The target is an adhesin from Alteribacter.

Target sequence: MEITNEAKQFLQEMMTRKEVNTVRFFFAGMGCGSPQMGVRLEEAQPEDETMEINGVNVAIDPTIKGQSANVTLDFEEREGSRSIVLHGLDSCC

Starting minibinder sequence: GHHAADPLVAVPEPGESIEAVKRRLRRQYRRLRRRLRRRRRRRLRRLARRMYREMMREIEENPGGNFSGWIFFFNVH

Predicted structure:
């Protein structure tokens, strides 16, 4: 898993506002034969695998650990719209 | 190719009111729901609705803006 410097800056900004220091990747369910996931600014759960990536504390639901290994968390801004994006997820059918 | 749909983002931007966050999330959800309906992705549509409702519930339960930040990614065809 990779986190770009741009994504790090955005996440650190949000973590300061929410007084949280962990980004948790969670499993939300299956869709079209592939896992769907999200990111929450919350502390790790007991079962999570925890690590530090590019200075960001990350917690990963073990259910999605395999799928998360090759993803890149990046940042995109266009015409004032800011969002975190994921690269490297397998496409749905 | 295959691109992820725009995420549902329940993270306040600087200066954004809670009502503005709710309006933006509602707009994002309606757009996503329409896309998933056109793509005949019933299972994903149900998941998106569940996530949207939980995001809204958490926002409403935390009127001071101290709710968790949510970003939910959809991988659609």
């Amino acid at each position: 898993m990779e986190i770009t410097n741009e994504a790090k800056q955005f996440l650190q900004e949000m973590m300061t506002r929410k007084e949280v220091n962990t980004v948790r990747f969670f499993f939300a369910g299956m869709g079209c034969g592939s896992p769907q996931m999200g990111v929450r600014l919350e502390e790790a759960q007991p079962e999570d695998e925890t690590m530090e990536i590019n200075g960001v504390n990350v917690a990963i639901d073990p259910t999605i650990k395999g799928q998360s290994a090759n993803v890149t968390l990046d940042f995109e801004e266009r015409e004032g719209s800011r969002s975190i994006v994921l690269h490297g997820l397998d496409s749905c059918c | 190719g295959h691109h992820a749909a725009d995420p549902l983002v329940a993270v306040p931007e600087p200066g954004e009111s809670i009502e503005a966050v709710k309006r933006r999330l509602r707009r994002q959800y309606r757009r996503l729901r329409r896309r998933l309906r056109r793509r005949r992705r019933r299972r994903l549509r149900r998941l998106a609705r569940r996530m949207y409702r939980e995001m809204m519930r958490e926002i409403e339960e935390n009127p001071g803006g101290n709710f968790s930040g949510w970003i939910f990614f959809f991988n659609v065809h």

Every structure here is a prediction, and every binding outcome is computed from those structures rather than measured.

Are V11F and V76A together predicted to be deleterious to binding? No, they are predicted to be advantageous, and both are carried forward. In a binder loop, V11 rests on target M14, whereas F11 also reaches F10, L11 and L41. Binder A76 only grazes target C92. The ring plausibly covers this hydrophobic patch more fully, though the step does not separate the two mutations.

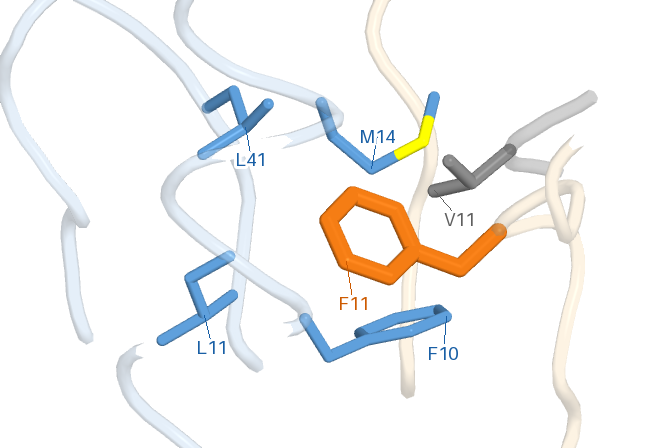
Binder V11F beside target F10, L11, M14 and L41, with the old side chain gray, the new one orange and target residues blue. These views use one predicted model apiece and draw its polar contacts as dashes; some don't hold up in repeat predictions, and the text doesn't count them.

Is the design a worse binder after H3R and F67D than the best design so far? Yes, it is predicted to bind worse. Binder H3 lies against target R78; R3 forms a salt bridge with E76 but puts positive charge near R78. On the binder's second strand, D67 lacks the backbone hydrogen bond F67 makes to target K18, and G65 loses its bond there too. Either repulsion or the lost bonds could be responsible.

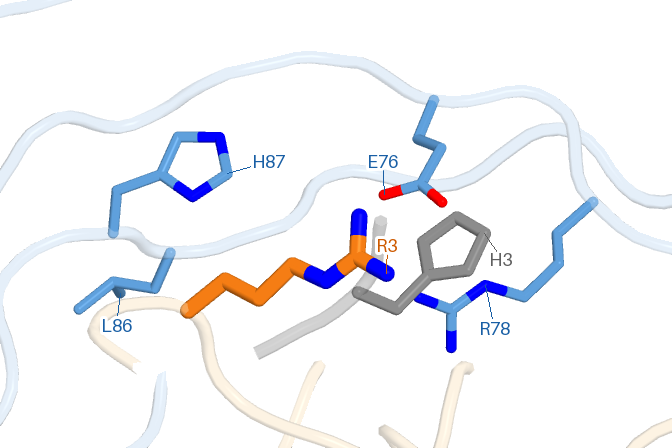
H3R near target E76, R78, L86 and H87, with the old binder laid onto the new pose.

How does S68E change affinity for the target? It is predicted to lower it. Binder S68, on the second strand, only brushes target K18, R40 and L41. E68 gains a salt bridge with R40, but binder G65 loses its bond to target K18, and packing on target G38 and C93 is lost. The new charge pair apparently does not repay those losses.

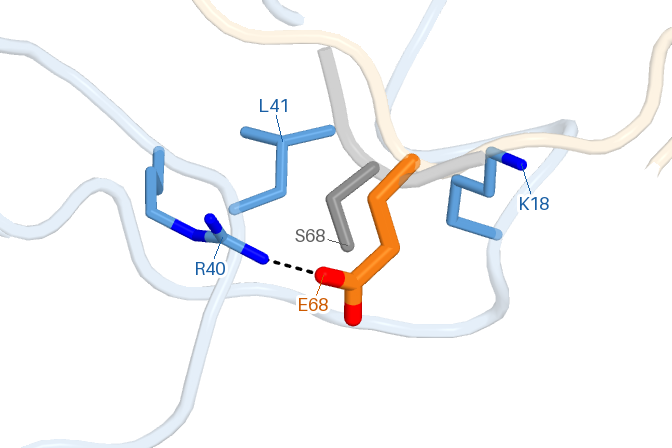
S68E beside target K18, R40 and L41.

True or false: with R41H and F72K, the binder no longer binds as well as the best design so far. True, it is predicted to bind less well. In a binder loop, H41 touches target C32 and C93 just as R41 does. On the strand, K72 keeps F72's contacts with target A28 and M37 but loses Q36. Putting a charge against these nonpolar residues is a plausible, though unisolated, cause.

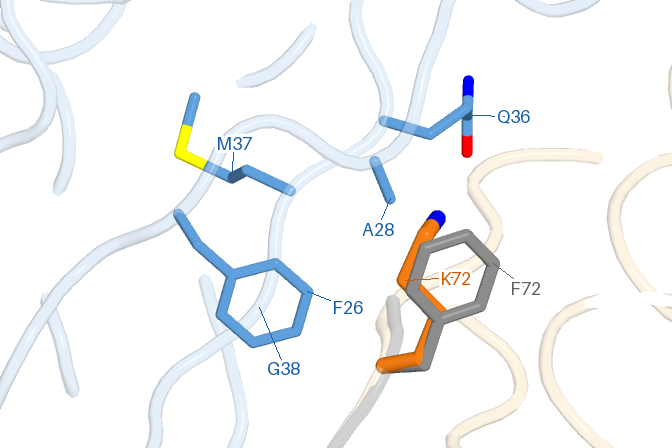
F72K near target F26, A28, Q36, M37 and G38.

Suppose F73Y, A76E and H77S were introduced. What would happen to binding? It would be expected to weaken. Binder F73 pairs its backbone with target M37 and packs on G38, V39 and I84 to L86. Y73 hydrogen-bonds to the I84 backbone and reaches L89, but gives up M37, G38 and V39. Binder E76 and S77 add hydrogen bonds around target S91 to C93, which may not make up for the lost strand pairing.

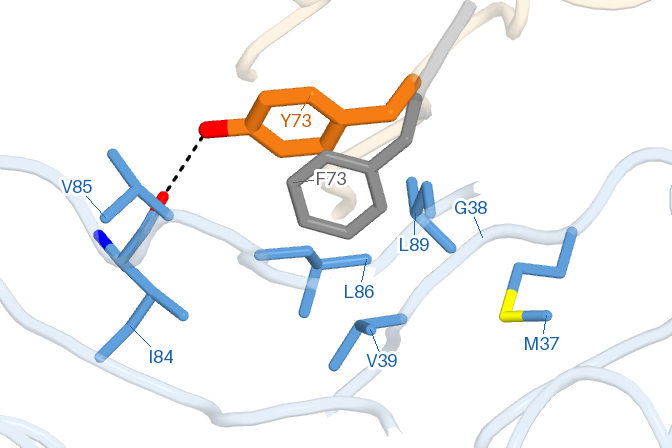
F73Y among target M37, G38, V39, I84, V85, L86 and L89.

Is G69M predicted to be deleterious to binding? No, it is predicted to be advantageous, and it joins the best design so far. Binder G69, on the second strand, has no side chain to offer, while M69 packs on target F26 and R40. The pose shifts: binder D6 gains a salt bridge with target R78, though close to the like-charged E76, and binder F11 trades target F10 and L41 for K18. The gain may reflect both the methionine's packing and the new seating.

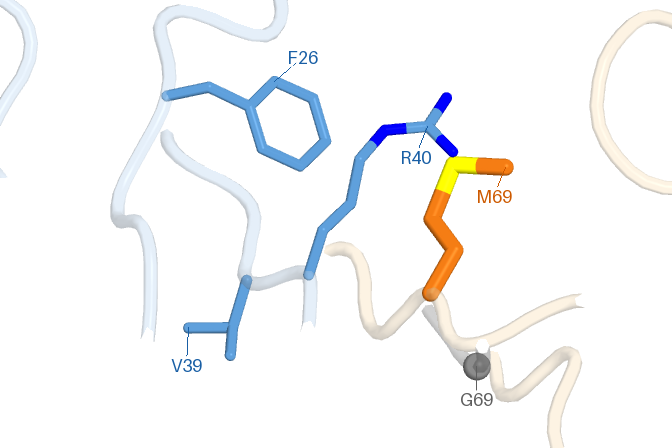
G69M beside target F26, V39 and R40.

Is the design a worse binder after R41D and S68W? Yes, it is predicted to bind worse. Binder R41 hydrogen-bonds to and rests on target C93, while D41 touches C32 instead. Binder S68 now bonds to the backbone of target L41; W68 pairs with that backbone too and spreads onto M14 and K18. Yet binder F11 and F67 lose their contacts with K18, suggesting that the bulky ring displaces its neighbors, though D41 may also contribute.

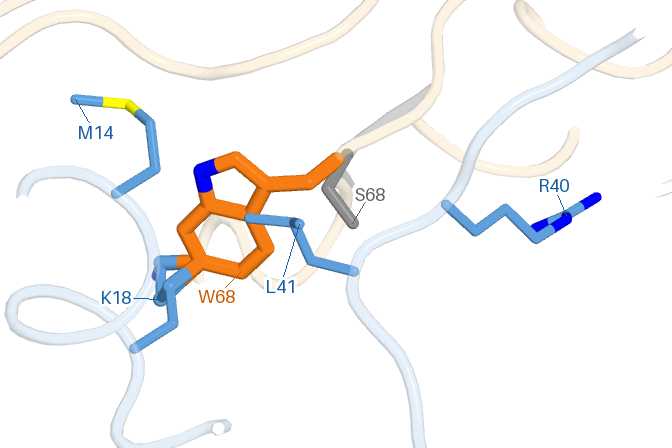
S68W near target M14, K18, R40 and L41.

How do V9L, G65Q and N75T change affinity? Together they are predicted to lower it. On the binder's first strand, L9 meets target S83 more fully than V9 does. Binder Q65 loses G65's backbone bond to target K18, and position 75 merely exchanges a faint contact with target S91 for one with L89. Glycine may allow a loop shape that glutamine disfavors, but binder D6's salt bridge to target R78 also disappears.

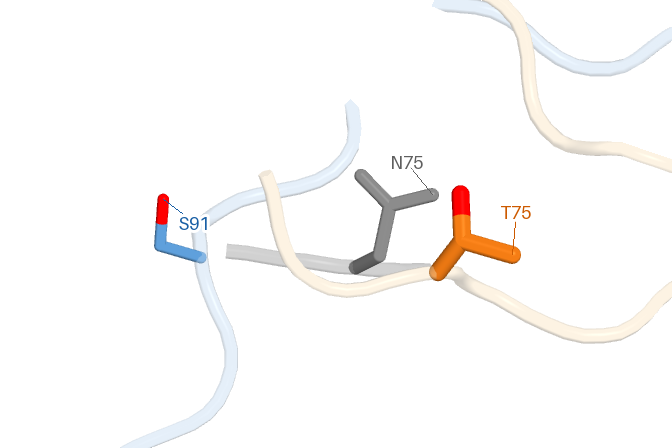
N75T near target S91.

True or false: with E58R, the binder no longer binds as well as the best design so far. False; it is predicted to bind about as well, and E58 stays. On the binder's second helix, E58 forms a salt bridge with target R40, whereas R58 places a like charge beside it. The contacts do not explain this tolerance, although exposed charge pairs often contribute little.

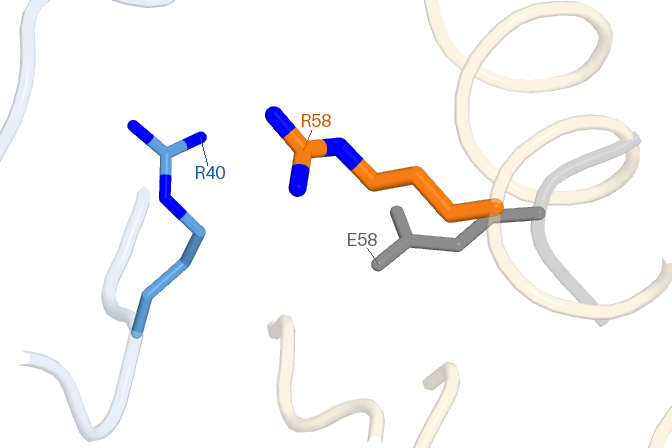
E58R beside target R40.

Suppose L47M and M69F were introduced. What would happen to binding? It would be expected to weaken. On the binder's second helix, M47 keeps L47's contacts with target G29 and Q36. Binder F69 still meets target R40 but loses F26, and the binder's M51 and D6 lose target A28 and R78, respectively. A rigid ring may fit here less well than flexible methionine, though neither mutation is tested alone.

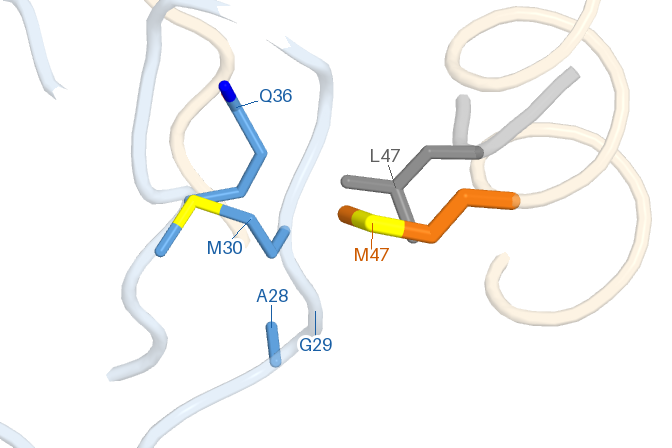
L47M near target A28, G29, M30 and Q36.

Are E13Q and A76V predicted to be deleterious to binding? No, the pair is predicted to be neutral, and it is not kept. Binder E13, in a loop, only skims target R17 and G80 to R82; Q13 packs on S81 and R82 and bonds to the R82 backbone. Binder position 76 has no lasting contact either way. The gains may be offset by losses such as binder W70's packing on target L41.

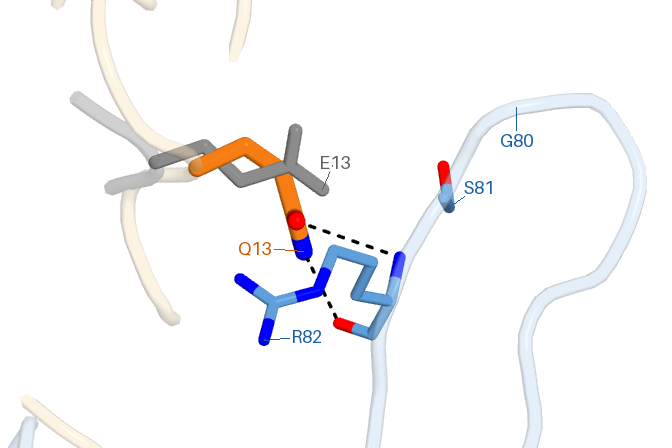
E13Q beside target G80, S81 and R82.

Is the design a worse binder after F73M? No, it is predicted to bind about the same, and F73 stays. In the shifted pose, binder F73 only grazes target Q36, so its ring seems to have little to lose. M73 packs on Q36, while binder I71 and F74 lose contact with target A28 and V71, respectively.

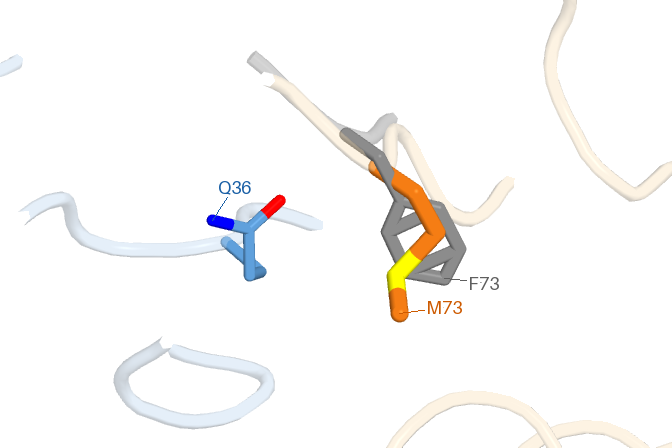
F73M beside target Q36.

How does A76K change affinity? It is predicted to lower it. Binder A76, near the chain's end, makes no lasting contact, while K76 reaches target S91. However, binder F74 leaves target M37 and V71 for L89, and binder F67 loses its bond to target K18. The lysine may unsettle the strand leading up to it.

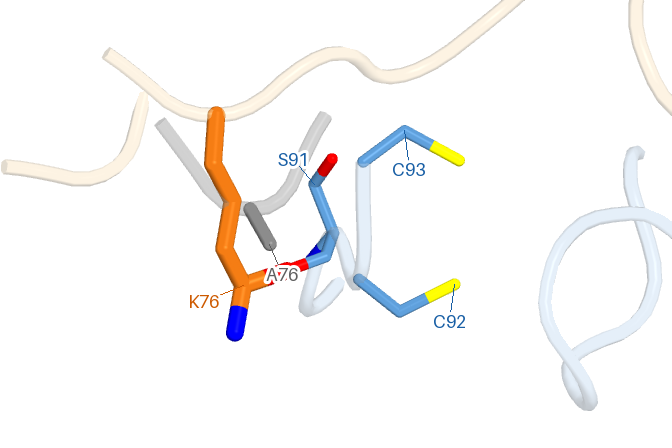
A76K near target S91, C92 and C93.

True or false: with H2S, L47A and W70F, the binder no longer binds as well as the best design so far. True, it is predicted to bind less well. Binder position 2 is marginal either way, but A47 loses L47's packing on target G29 and Q36. Binder F70 keeps W70's backbone pairing with target V39 and contact with I84, and gains M14, but loses packing on V39 and L41 and a hydrogen bond to S83. Both smaller hydrophobic side chains could leave gaps.

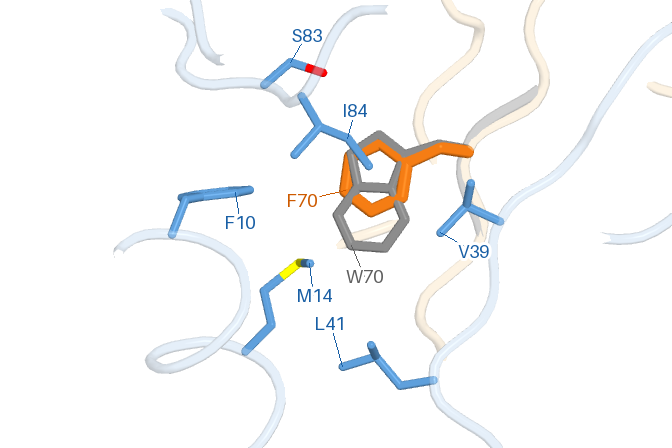
W70F among target F10, M14, V39, L41, S83 and I84.

Suppose R41Y were introduced. What would happen to binding? Little change would be expected, and R41 stays. Binder Y41 lies against target C92 and C93 but lacks R41's hydrogen bond to the C93 backbone. Binder R40 takes over that bond, which may compensate, while binder F74 loses its bond to target Q36.

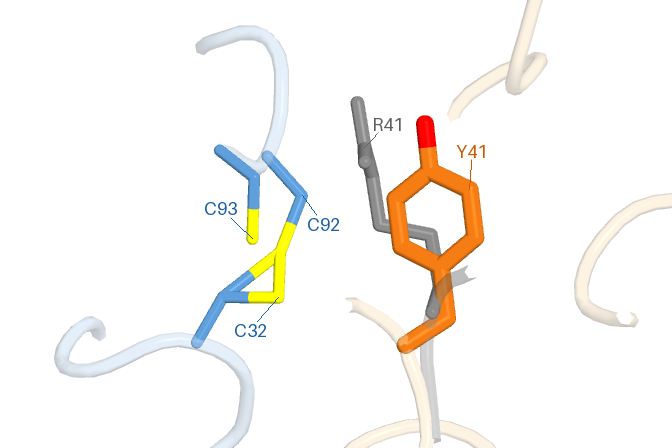
R41Y near target C32, C92 and C93.

Is R41L predicted to be deleterious to binding? No, it is predicted to be neutral, and it is not kept. Binder L41 still rests on target C93 without the hydrogen bond. Together with the tyrosine result, this suggests that neither the arginine's charge nor its bond is essential.

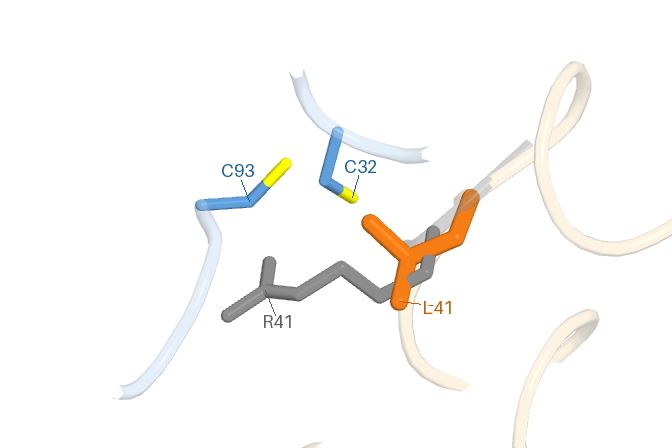
R41L near target C32 and C93.

Is the design a worse binder after E13M? Yes, it is predicted to bind far worse. Binder M13 leaves target G80 to R82 and only grazes F10 and R17. The pose shifts: binder I71 pairs with target V39, as in the starting design, while binder G65 and S68 lose their bonds to target K18 and L41. Since glutamine is tolerated alongside A76V, polarity may matter more than charge here, though E13's faint contacts do not explain so large a drop.

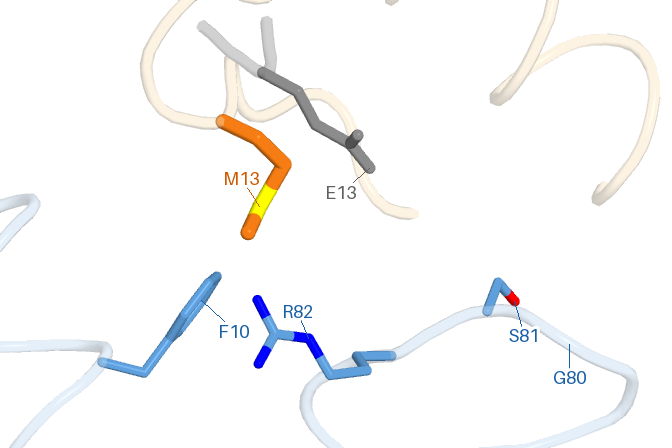
E13M near target F10, G80, S81 and R82.

How do D6P, P7V and P12K change affinity? They are predicted to raise it greatly, and all are kept. Binder P6 gives up D6's salt bridge to target R78 but escapes the like charge of E76. Binder V7, on the first strand, grazes target C93 instead of S83 and I84, and K12 loses P12's backbone bond to target R17. Elsewhere, binder H3 gains target V85, F11 regains F10, and E13 forms a salt bridge with R82. The benefit may be indirect, with the relocated prolines reshaping this segment, and no single mutation can be credited.

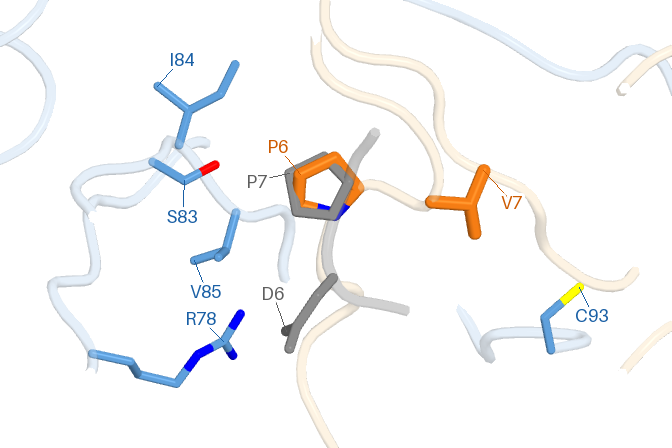
D6P and P7V near target R78, S83, I84, V85 and C93.

This design is the best overall. It carries D6P, P7V, V11F, P12K, G69M and V76A, has a confidently modelled interface, and is predicted to bind far better than the starting design.

Final sequence: GHHAAPVLVAFKEPGESIEAVKRRLRRQYRRLRRRLRRRRRRRLRRLARRMYREMMREIEENPGGNFSMWIFFFNAH

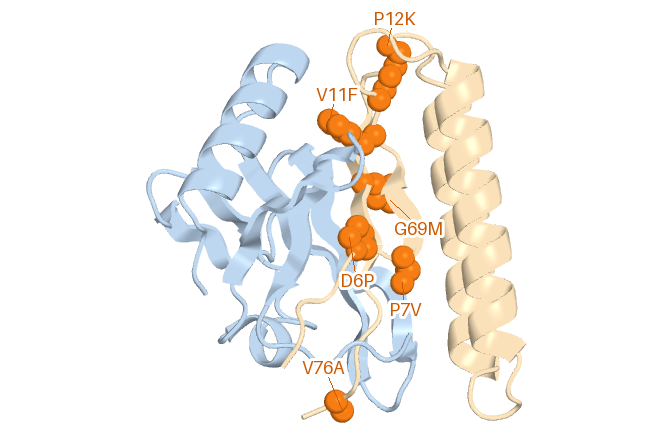
The whole final complex, with the target pale blue, the binder pale orange and side chains that differ from the start as orange spheres.

The predictions favor a binder strand laid along target M37 to L41, with binder W70 and F72 pairing with the backbones of V39 and M37 and covering V39 and I84 with large aromatic side chains. They favor methionine at binder 69 against target F26 and R40, phenylalanine at 11 on target F10 and M14, and leucine at 47 over target G29 and Q36. Backbone bonds from binder G65 and F67 to target K18 appear worth preserving, as do a small serine at 68 and a polar residue at 13 near target R82. Binder positions 41, 58 and 73 tolerate the single substitutions tried.

The predictions disfavor methionine at binder 13, glutamate at 68 and lysine at 76. Less certainly, because other mutations accompany them, they disfavor charge at 67 or 72, bulky rings at 68 or 69, and smaller side chains at 47 or 70. An added salt bridge or contact does not appear worth disturbing the strand's backbone bonds and hydrophobic packing.